The target was a nuclease from Candidatus Chloroploca, possibly a single domain of the full protein.

Target sequence: MSDELSPPLPSLATIMTAADDLMVPSEQDAPLLPFHWPDDEPLTPATLGALLGLAPETPVEQRELEAFFGPLTRTRPWHGPADHALTERFARLHATLQATLTDPVVYRLGTIEIQVVIVGRDASGALVGLHTTVVET

Starting nanobody (VHH) sequence: QVQLQESGGGLVQAGGSLRLSCAASGNILSRYINGWYRQAPGKEREFVAAILSSGSTNYADSVKGRFTISRDNAKNTVYLQMNSLKPEDTAVYYCASGFTAYWGQGTQVTVSS

This is the structural model for those sequences.
Amino acid sequence: MSDELSPPLPSLATIMTAADDLMVPSEQDAPLLPFHWPDDEPLTPATLGALLGLAPETPVEQRELEAFFGPLTRTRPWHGPADHALTERFARLHATLQATLTDPVVYRLGTIEIQVVIVGRDASGALVGLHTTVVET
Amino acid sequence: QVQLQESGGGLVQAGGSLRLSCAASGNILSRYINGWYRQAPGKEREFVAAILSSGSTNYADSVKGRFTISRDNAKNTVYLQMNSLKPEDTAVYYCASGFTAYWGQGTQVTVSS
Repeated sequence: MSDELSPPLPSLATIMTAADDLMVPSEQDAPLLPFHWPDDEPLTPATLGALLGLAPETPVEQRELEAFFGPLTRTRPWHGPADHALTERFARLHATLQATLTDPVVYRLGTIEIQVVIVGRDASGALVGLHTTVVET
Repeated sequence: QVQLQESGGGLVQAGGSLRLSCAASGNILSRYINGWYRQAPGKEREFVAAILSSGSTNYADSVKGRFTISRDNAKNTVYLQMNSLKPEDTAVYYCASGFTAYWGQGTQVTVSS
């Protein structure tokens, strides 16, 4: 019935380290926090919304990993050293997700407070990834 | 080894209150989404409440206004305050961090009619 406590998957630990202390900028910045999807549950827009406690009619949009990270990794002529350090951190996270996960995808759930779920399969076949919240008004 | 341990369950009359606690053996609660889920006999596990990455809270419709999730980082503990309990709240309640990255063993809540 209930699972025993177990150590985190190596993939999850790797992703956690890459995302540590990063804040995704939006109207209300939020961290990227790791997750491991239940092994016995199909991941669909409906089950994802349910596990996050969202209404069944919540709009769900799917995006490529590249589309999520593009704005976060773009450099501009006016960027200083702190901006470059941040874009480099997001570039490394993007690369880590690509190296660690098979067929990663980004789900966006909602319209104003958008729950963002990045998920893919690790080497063991487990569905793992990161969750954050983006506020777009 | 990180462990989550639920406590505070028990038998209570309808209309009563219980406060569940989920203590972590390591400092992990601020690094994961924290949530409460429940499973009644013969039913699938269902969402109850969560603290999301932004720090905002979500609740299942069936518990909104009655249940409150909170976290005390200094005590490394997540709570579920359950008020106005109903027989349909009877279930084993599980705390979880990162969905299933860490689970507790569960605590039985029984609400008598």

The target's site comprised strands around Leu33–His36 and His131–Thr133, a helix ending near Leu51 and Leu52, and the N-terminal segment. Both chains are numbered sequentially, without an antibody scheme. All structures and binding effects here are computed estimates and would need confirming by experiment.

## Mutant 1: p.Arg31Leu and p.Ser54Arg

In the nanobody, CDR1 Arg31 grazed target Met16, Leu33 and Pro34, while CDR2 Ser54 rested against target Thr133. The predicted consequence of the pair was greatly weakened binding. No reliable complex emerged, so the lost charge at 31 could not be separated from the added bulk and charge at 54.

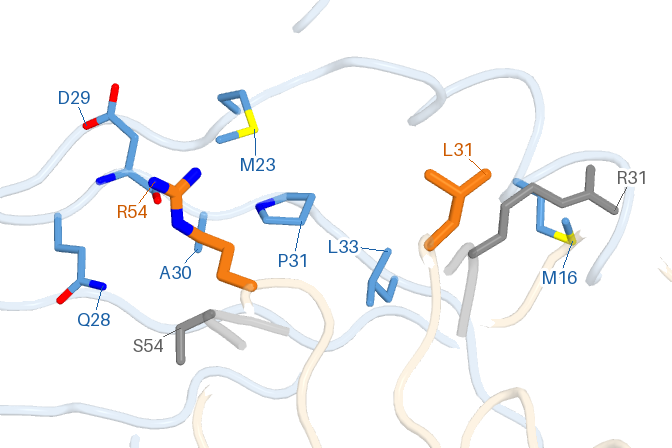
Substitutions p.Arg31Leu and p.Ser54Arg overlaid on the earlier pose near target Met16, Ala30 and Leu33, with old side chains gray, new ones orange and target residues blue. Each close-up shows one of several predicted models, with close polar atoms joined by dashes; the text counts only contacts that most of the models share.

## Mutant 2: p.Ala101Val

Ala101, in CDR3, lightly touched target Ser6, Leu12 and His36. Predicted binding by this variant trailed far behind the starting design. Its placement was uncertain, leaving no contacts to explain why a slightly larger side chain fared badly in this background.

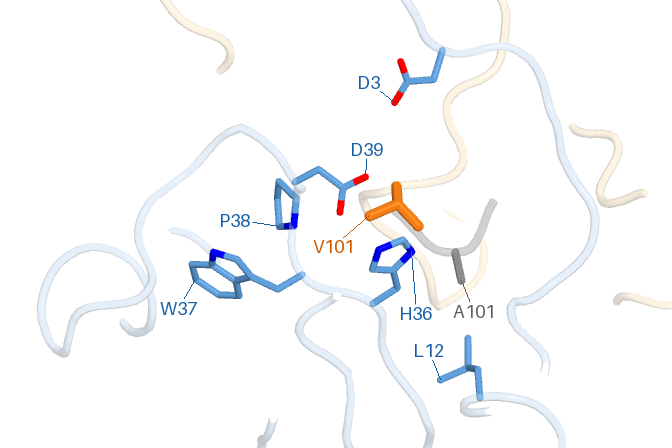
Substitution p.Ala101Val overlaid on the earlier pose near target Leu12, His36 and Pro38.

## Mutant 3: p.Arg31Lys and p.Ser53Val

Arg31 had only glancing contacts, but CDR2 Ser53 nestled against target Leu33, His131 and Thr132, hydrogen-bonding to the backbone and side chain of His131. In the modelling, the pair appeared to compromise binding severely, and gave no dependable pose. Lysine kept the charge whereas valine removed a hydroxyl, making position 53 the likelier, though unproven, cause.

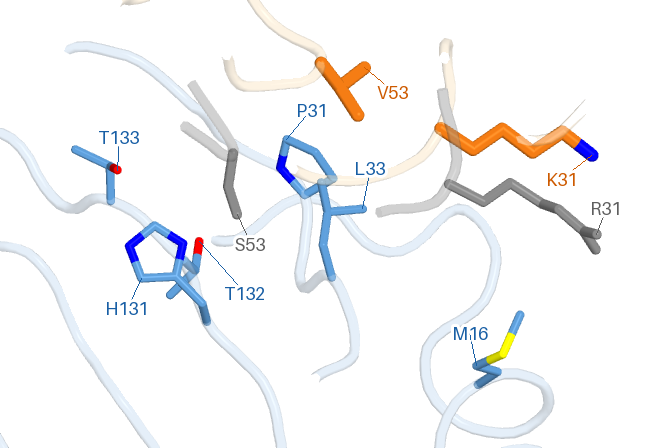
Substitutions p.Ser53Val and p.Arg31Lys overlaid on the earlier pose near target Met16, Leu33 and His131.

## Mutant 4: p.Ser30Tyr and p.Phe99Leu

CDR1 Ser30 brushed target Leu33, and CDR3 Phe99 lay against target Phe35, Trp37, Leu51 and Leu52. The computed consequence was strengthened binding, and both substitutions were carried forward. Tyr30 made no consistent target contact, while Leu99 retained Phe35 and Trp37. A smaller hydrophobic residue may have fitted these aromatics more comfortably, but neither change was tested alone.

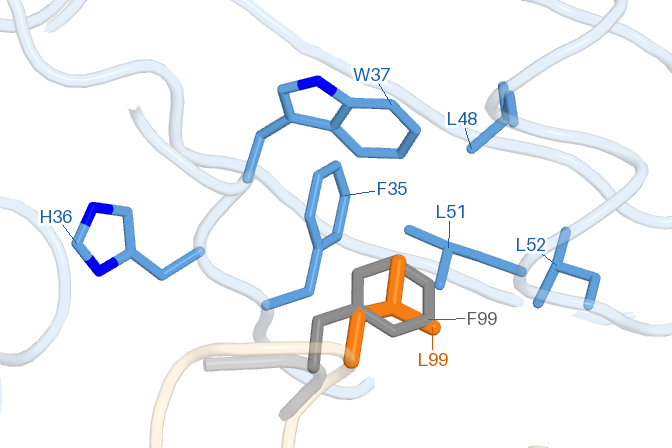
Substitution p.Phe99Leu beside target Phe35, Trp37, Leu51 and Leu52.

## Mutant 5: p.Ser56Asn and p.Tyr102Asp

CDR2 Ser56 hydrogen-bonded to target Glu113, and CDR3 Tyr102 to the backbone of target Ser6. Modelled binding by this variant fell far below that of the best design so far, with no trustworthy placement. Either bond could have been disrupted, and aspartate may have been ill-suited to the target's nearby leucine and prolines.

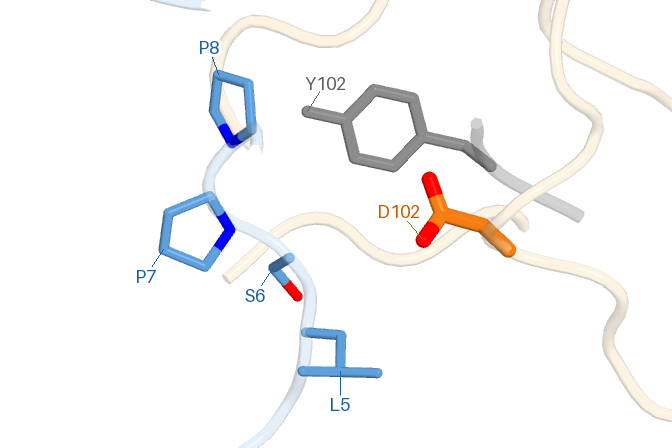
Substitution p.Tyr102Asp overlaid on the earlier pose near target Leu5, Ser6 and Pro8.

## Mutant 6: p.Arg31Gln

In the best design so far, Arg31 formed a salt bridge with target Asp20. By prediction, glutamine appeared to impair binding greatly. Gln31 only skimmed target Leu33, and nanobody Ser53 lost its hydrogen bonds to target His131. Leu99 traded target Trp37 for Leu52, while Ser54 and Asn58 gained bonds to target Glu113 and the Gly53 backbone. Losing arginine's charge and reach may have let the whole interface shift.

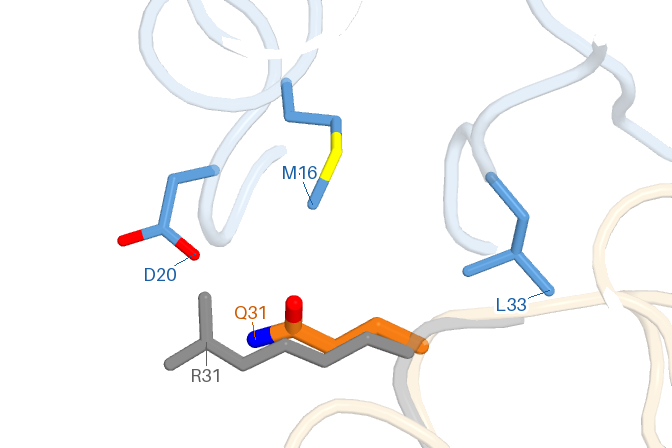
Substitution p.Arg31Gln beside target Met16, Asp20 and Leu33.

## Mutant 7: p.Ser53His

Ser53 sat against target Leu33 and Thr132 and hydrogen-bonded to His131. The expected consequence of histidine was much weaker binding, and the complex could not be modelled convincingly. Although histidine can form hydrogen bonds, its ring was probably too large to reproduce serine's close approach.

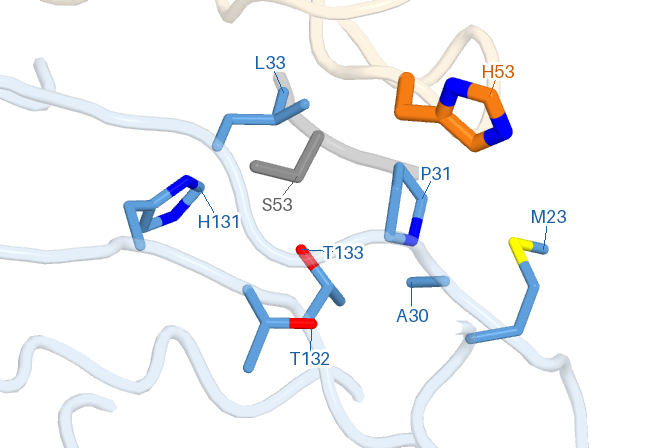
Substitution p.Ser53His beside target Leu33, His131 and Thr132.

## Mutant 8: p.Leu52Gln and p.Tyr102Phe

The nanobody's Leu52 grazed the target's Leu52, Gln115 and His131, while Tyr102 bonded to the target Ser6 backbone. Predicted binding lagged far behind that of the best design so far, and no pose was credible. Making a hydrophobic position polar or removing the tyrosine hydroxyl could each have been responsible.

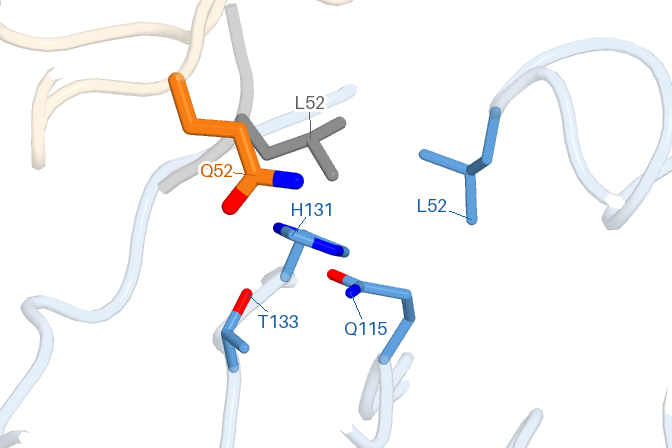
Substitution p.Leu52Gln overlaid on the earlier pose near target Leu52, Gln115 and His131.

## Mutant 9: p.Gly98Gln

CDR3 Gly98 shared a backbone-to-backbone hydrogen bond with target His36. In the calculations, glutamine appeared to damage binding severely, leaving the docking unresolved. Such close main-chain pairing may have left no room for a side chain, or required a conformation that glycine adopts most easily.

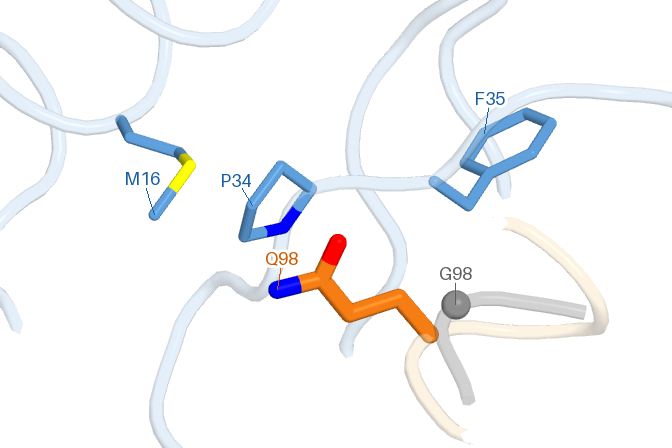
Substitution p.Gly98Gln beside target Met16, Pro34 and Phe35.

## Mutant 10: p.Thr100Ser

CDR3 Thr100 hydrogen-bonded to the backbone of target His36 through both its main chain and side chain, and leaned on target Pro38. The predicted consequence was stronger binding, so serine was kept. Ser100 preserved these interactions, while nanobody Tyr32 lost contact with target Met16. The contacts did not explain the gain, although dropping a methyl group may have eased the fit.

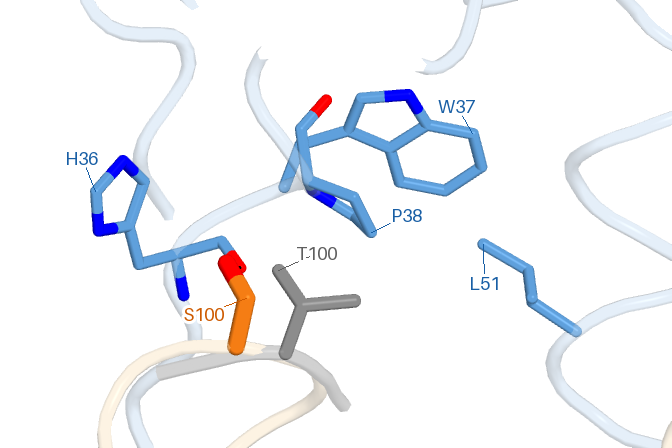
Substitution p.Thr100Ser beside target His36, Trp37 and Pro38.

## Mutant 11: p.Leu99Ser

Leu99 rested against target Phe35 and Trp37. Computed binding by the serine variant was far poorer than that of the best design so far, with no convincing complex. Phenylalanine and leucine had both supported an interface, suggesting that this aromatic patch needed more hydrophobic bulk than serine offered.

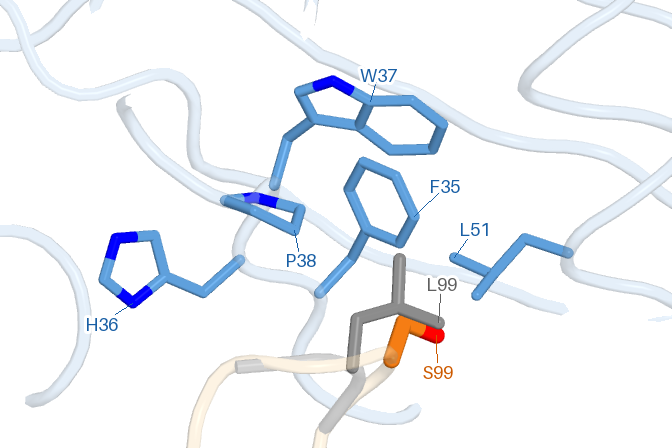
Substitution p.Leu99Ser beside target Phe35, Trp37 and Leu51.

## Mutant 12: p.Gly98Asn

Gly98 still paired with the backbone of target His36. In the modelling, asparagine appeared to weaken binding sharply, and its placement was unreliable. Asparagine is shorter than glutamine and more tolerant of unusual backbone angles, so this second result pointed toward a lack of space.

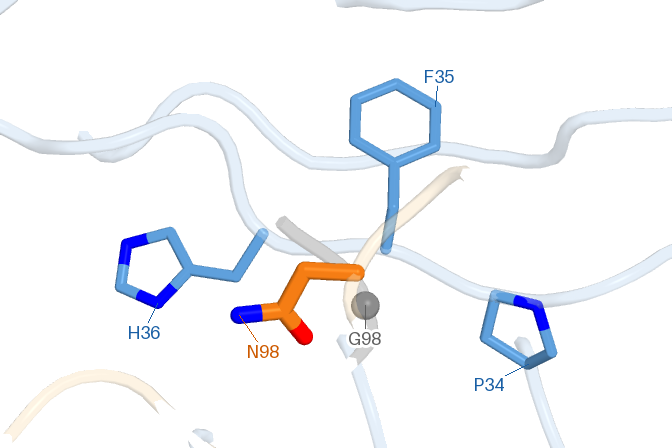
Substitution p.Gly98Asn beside target Pro34, Phe35 and His36.

## Mutant 13: p.Tyr32Met and p.Asn58Tyr

CDR1 Tyr32 lay on target Pro34, and CDR2 Asn58 hydrogen-bonded to the backbone of target Leu52. The modelled consequence was a large loss of binding, without a settled pose. The pair removed both a ring-to-proline contact and a compact bonding amide, and either might have mattered.

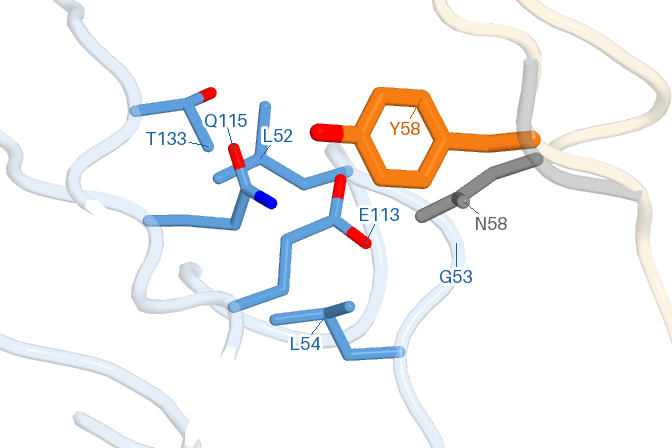
Substitution p.Asn58Tyr overlaid on the earlier pose near target Leu52, Gly53 and Leu54.

## Mutant 14: p.Ser53Gln and p.Tyr102Trp

Ser53 bonded to target His131 beside Leu33 and Thr132, while Tyr102 touched target Leu5 and bonded to the Ser6 backbone. Predicted binding trailed that of the best design so far by a wide margin. No reliable structure resulted. Both replacements were larger and lacked the original hydroxyl, so either could have spoiled the fit.

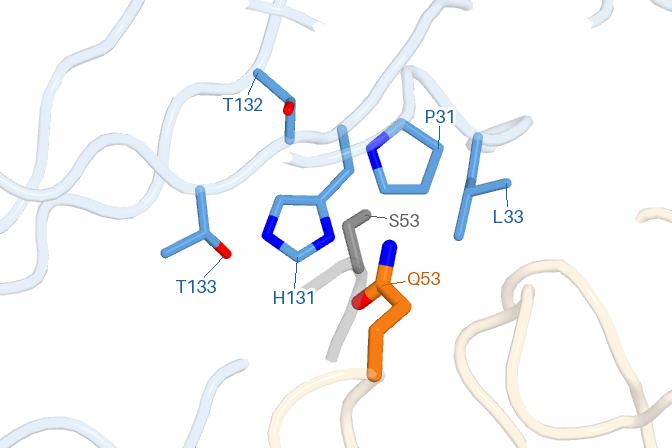
Substitution p.Ser53Gln beside target Leu33, His131 and Thr132.

## Mutant 15: p.Ala101Val

Ala101, now following Leu99 and Ser100, just reached target Leu12 and His36. By prediction, valine appeared to boost binding, and it was carried forward. Val101 settled against target Phe35 and His36. Nanobody Val2 gained contact with target Leu5 as Tyr102 lost it, and Ser25 lost a bond to the target Asp3 backbone. The same substitution had fared badly in mutant 2. The smaller residues at 99 and 100 may have let CDR3 accommodate valine, though Tyr30 also distinguished the backgrounds.

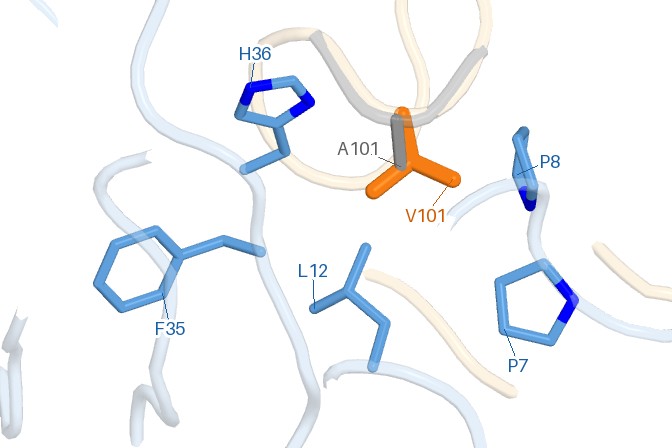
Substitution p.Ala101Val beside target Leu12, Phe35 and His36.

## Mutant 16: p.Ile33Leu and p.Ser54Tyr

CDR1 Ile33 contacted target His131, and Ser54 contacted target Thr133. The expected consequence was greatly weakened binding. The nanobody's Leu33 retained His131, and Tyr54 spread across target Gln28, Ala30, Thr133 and Val135, bonding to Glu113. However, Ser53 lost target Leu33 and exchanged its backbone partner from His131 to Pro31, while Val2 lost target Leu5. The added contacts probably came at the cost of displacing Ser53, though neither substitution was isolated.

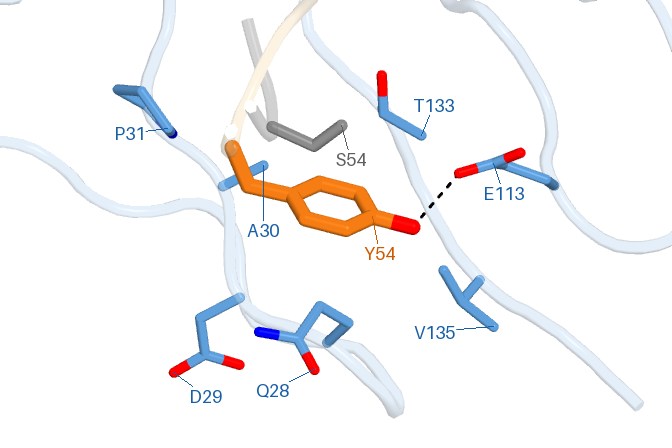
Substitution p.Ser54Tyr beside target Gln28, Ala30, Glu113, Thr133 and Val135.

## Mutant 17: p.Ser53Trp

Ser53 was tucked against target Leu33 and Thr132 and bonded to His131. Modelled binding by the tryptophan variant fell far short of the best design so far. Trp53 lay against target Met23, Ala30, Pro31 and Leu33, abandoning His131. Nanobody Asn58 gained target Gly53, but Ser54 lost target Thr133 and Val2 lost target Leu5. The broader hydrophobic contact apparently could not replace serine's hydrogen bonds.

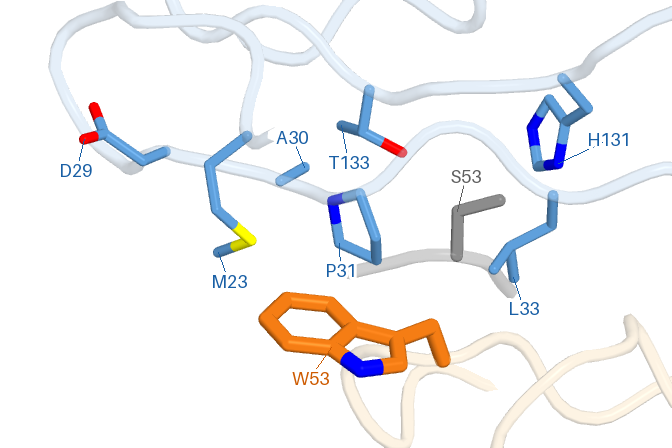
Substitution p.Ser53Trp beside target Met23, Pro31, Leu33 and His131.

## Mutant 18: p.Ser53Gly and p.Tyr102Gln

Ser53 held its hydrogen bonds to target His131, while Tyr102 bonded to the target Ser6 backbone and rested on Pro8. In the calculations, the pair appeared to compromise binding heavily, with no dependable pose. Glycine could not have crowded the site, hinting that serine's hydroxyl mattered as well as its size, but losing the tyrosine ring could also explain the result.

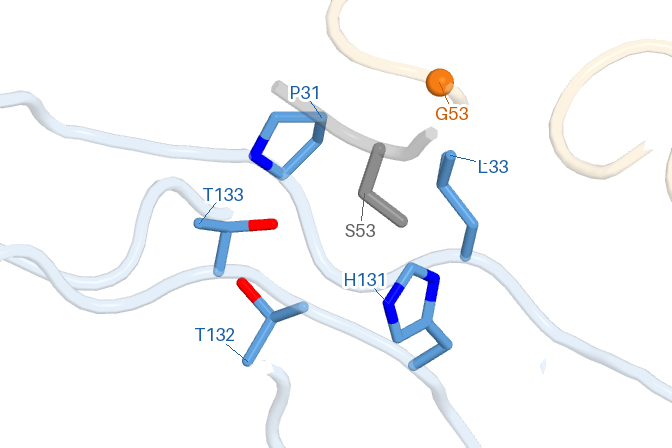
Substitution p.Ser53Gly beside target Leu33, His131 and Thr132.

## The resulting design

Mutant 15 was the best overall, combining p.Ser30Tyr, p.Phe99Leu, p.Thr100Ser and p.Ala101Val. Its interface was modelled with confidence, and its predicted binding far surpassed that of the starting design.

Final sequence: QVQLQESGGGLVQAGGSLRLSCAASGNILYRYINGWYRQAPGKEREFVAAILSSGSTNYADSVKGRFTISRDNAKNTVYLQMNSLKPEDTAVYYCASGLSVYWGQGTQVTVSS

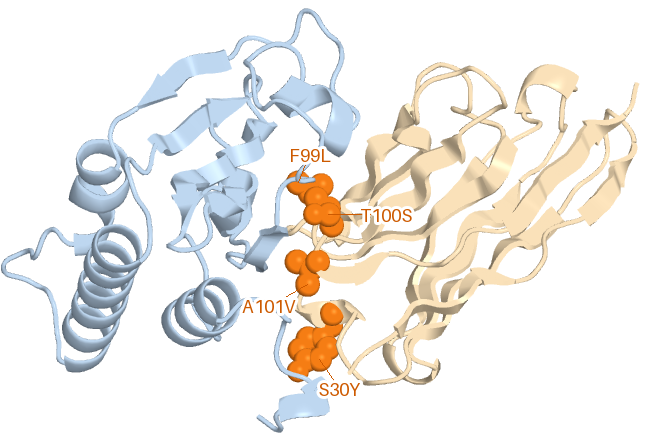
The final complex, with the target pale blue, the nanobody pale orange and side chains differing from the start shown as orange spheres.

The predictions favored a compact CDR3 lying along target Phe35–Pro38: glycine at 98 and serine at 100 to pair with the His36 backbone, hydrophobic leucine at 99 against Phe35 and Trp37, and valine at 101, given the earlier substitutions. They also favored a small hydroxyl-bearing residue at 53 to bond with target His131, and arginine at 31, modelled against target Asp20 or Met16.

The nanobody's framework Tyr37 and Phe47, together with Asn58, engaged target Leu51–Gly53, while Tyr102 met target Ser6 and Pro8. Their individual importance was less certain, since the first two were never varied and the others changed only in pairs. The predictions argued against added side chains at 98, a small polar residue at 99, glutamine at 31, and bulk at 53 or possibly 54, even where a larger residue reached more of the target.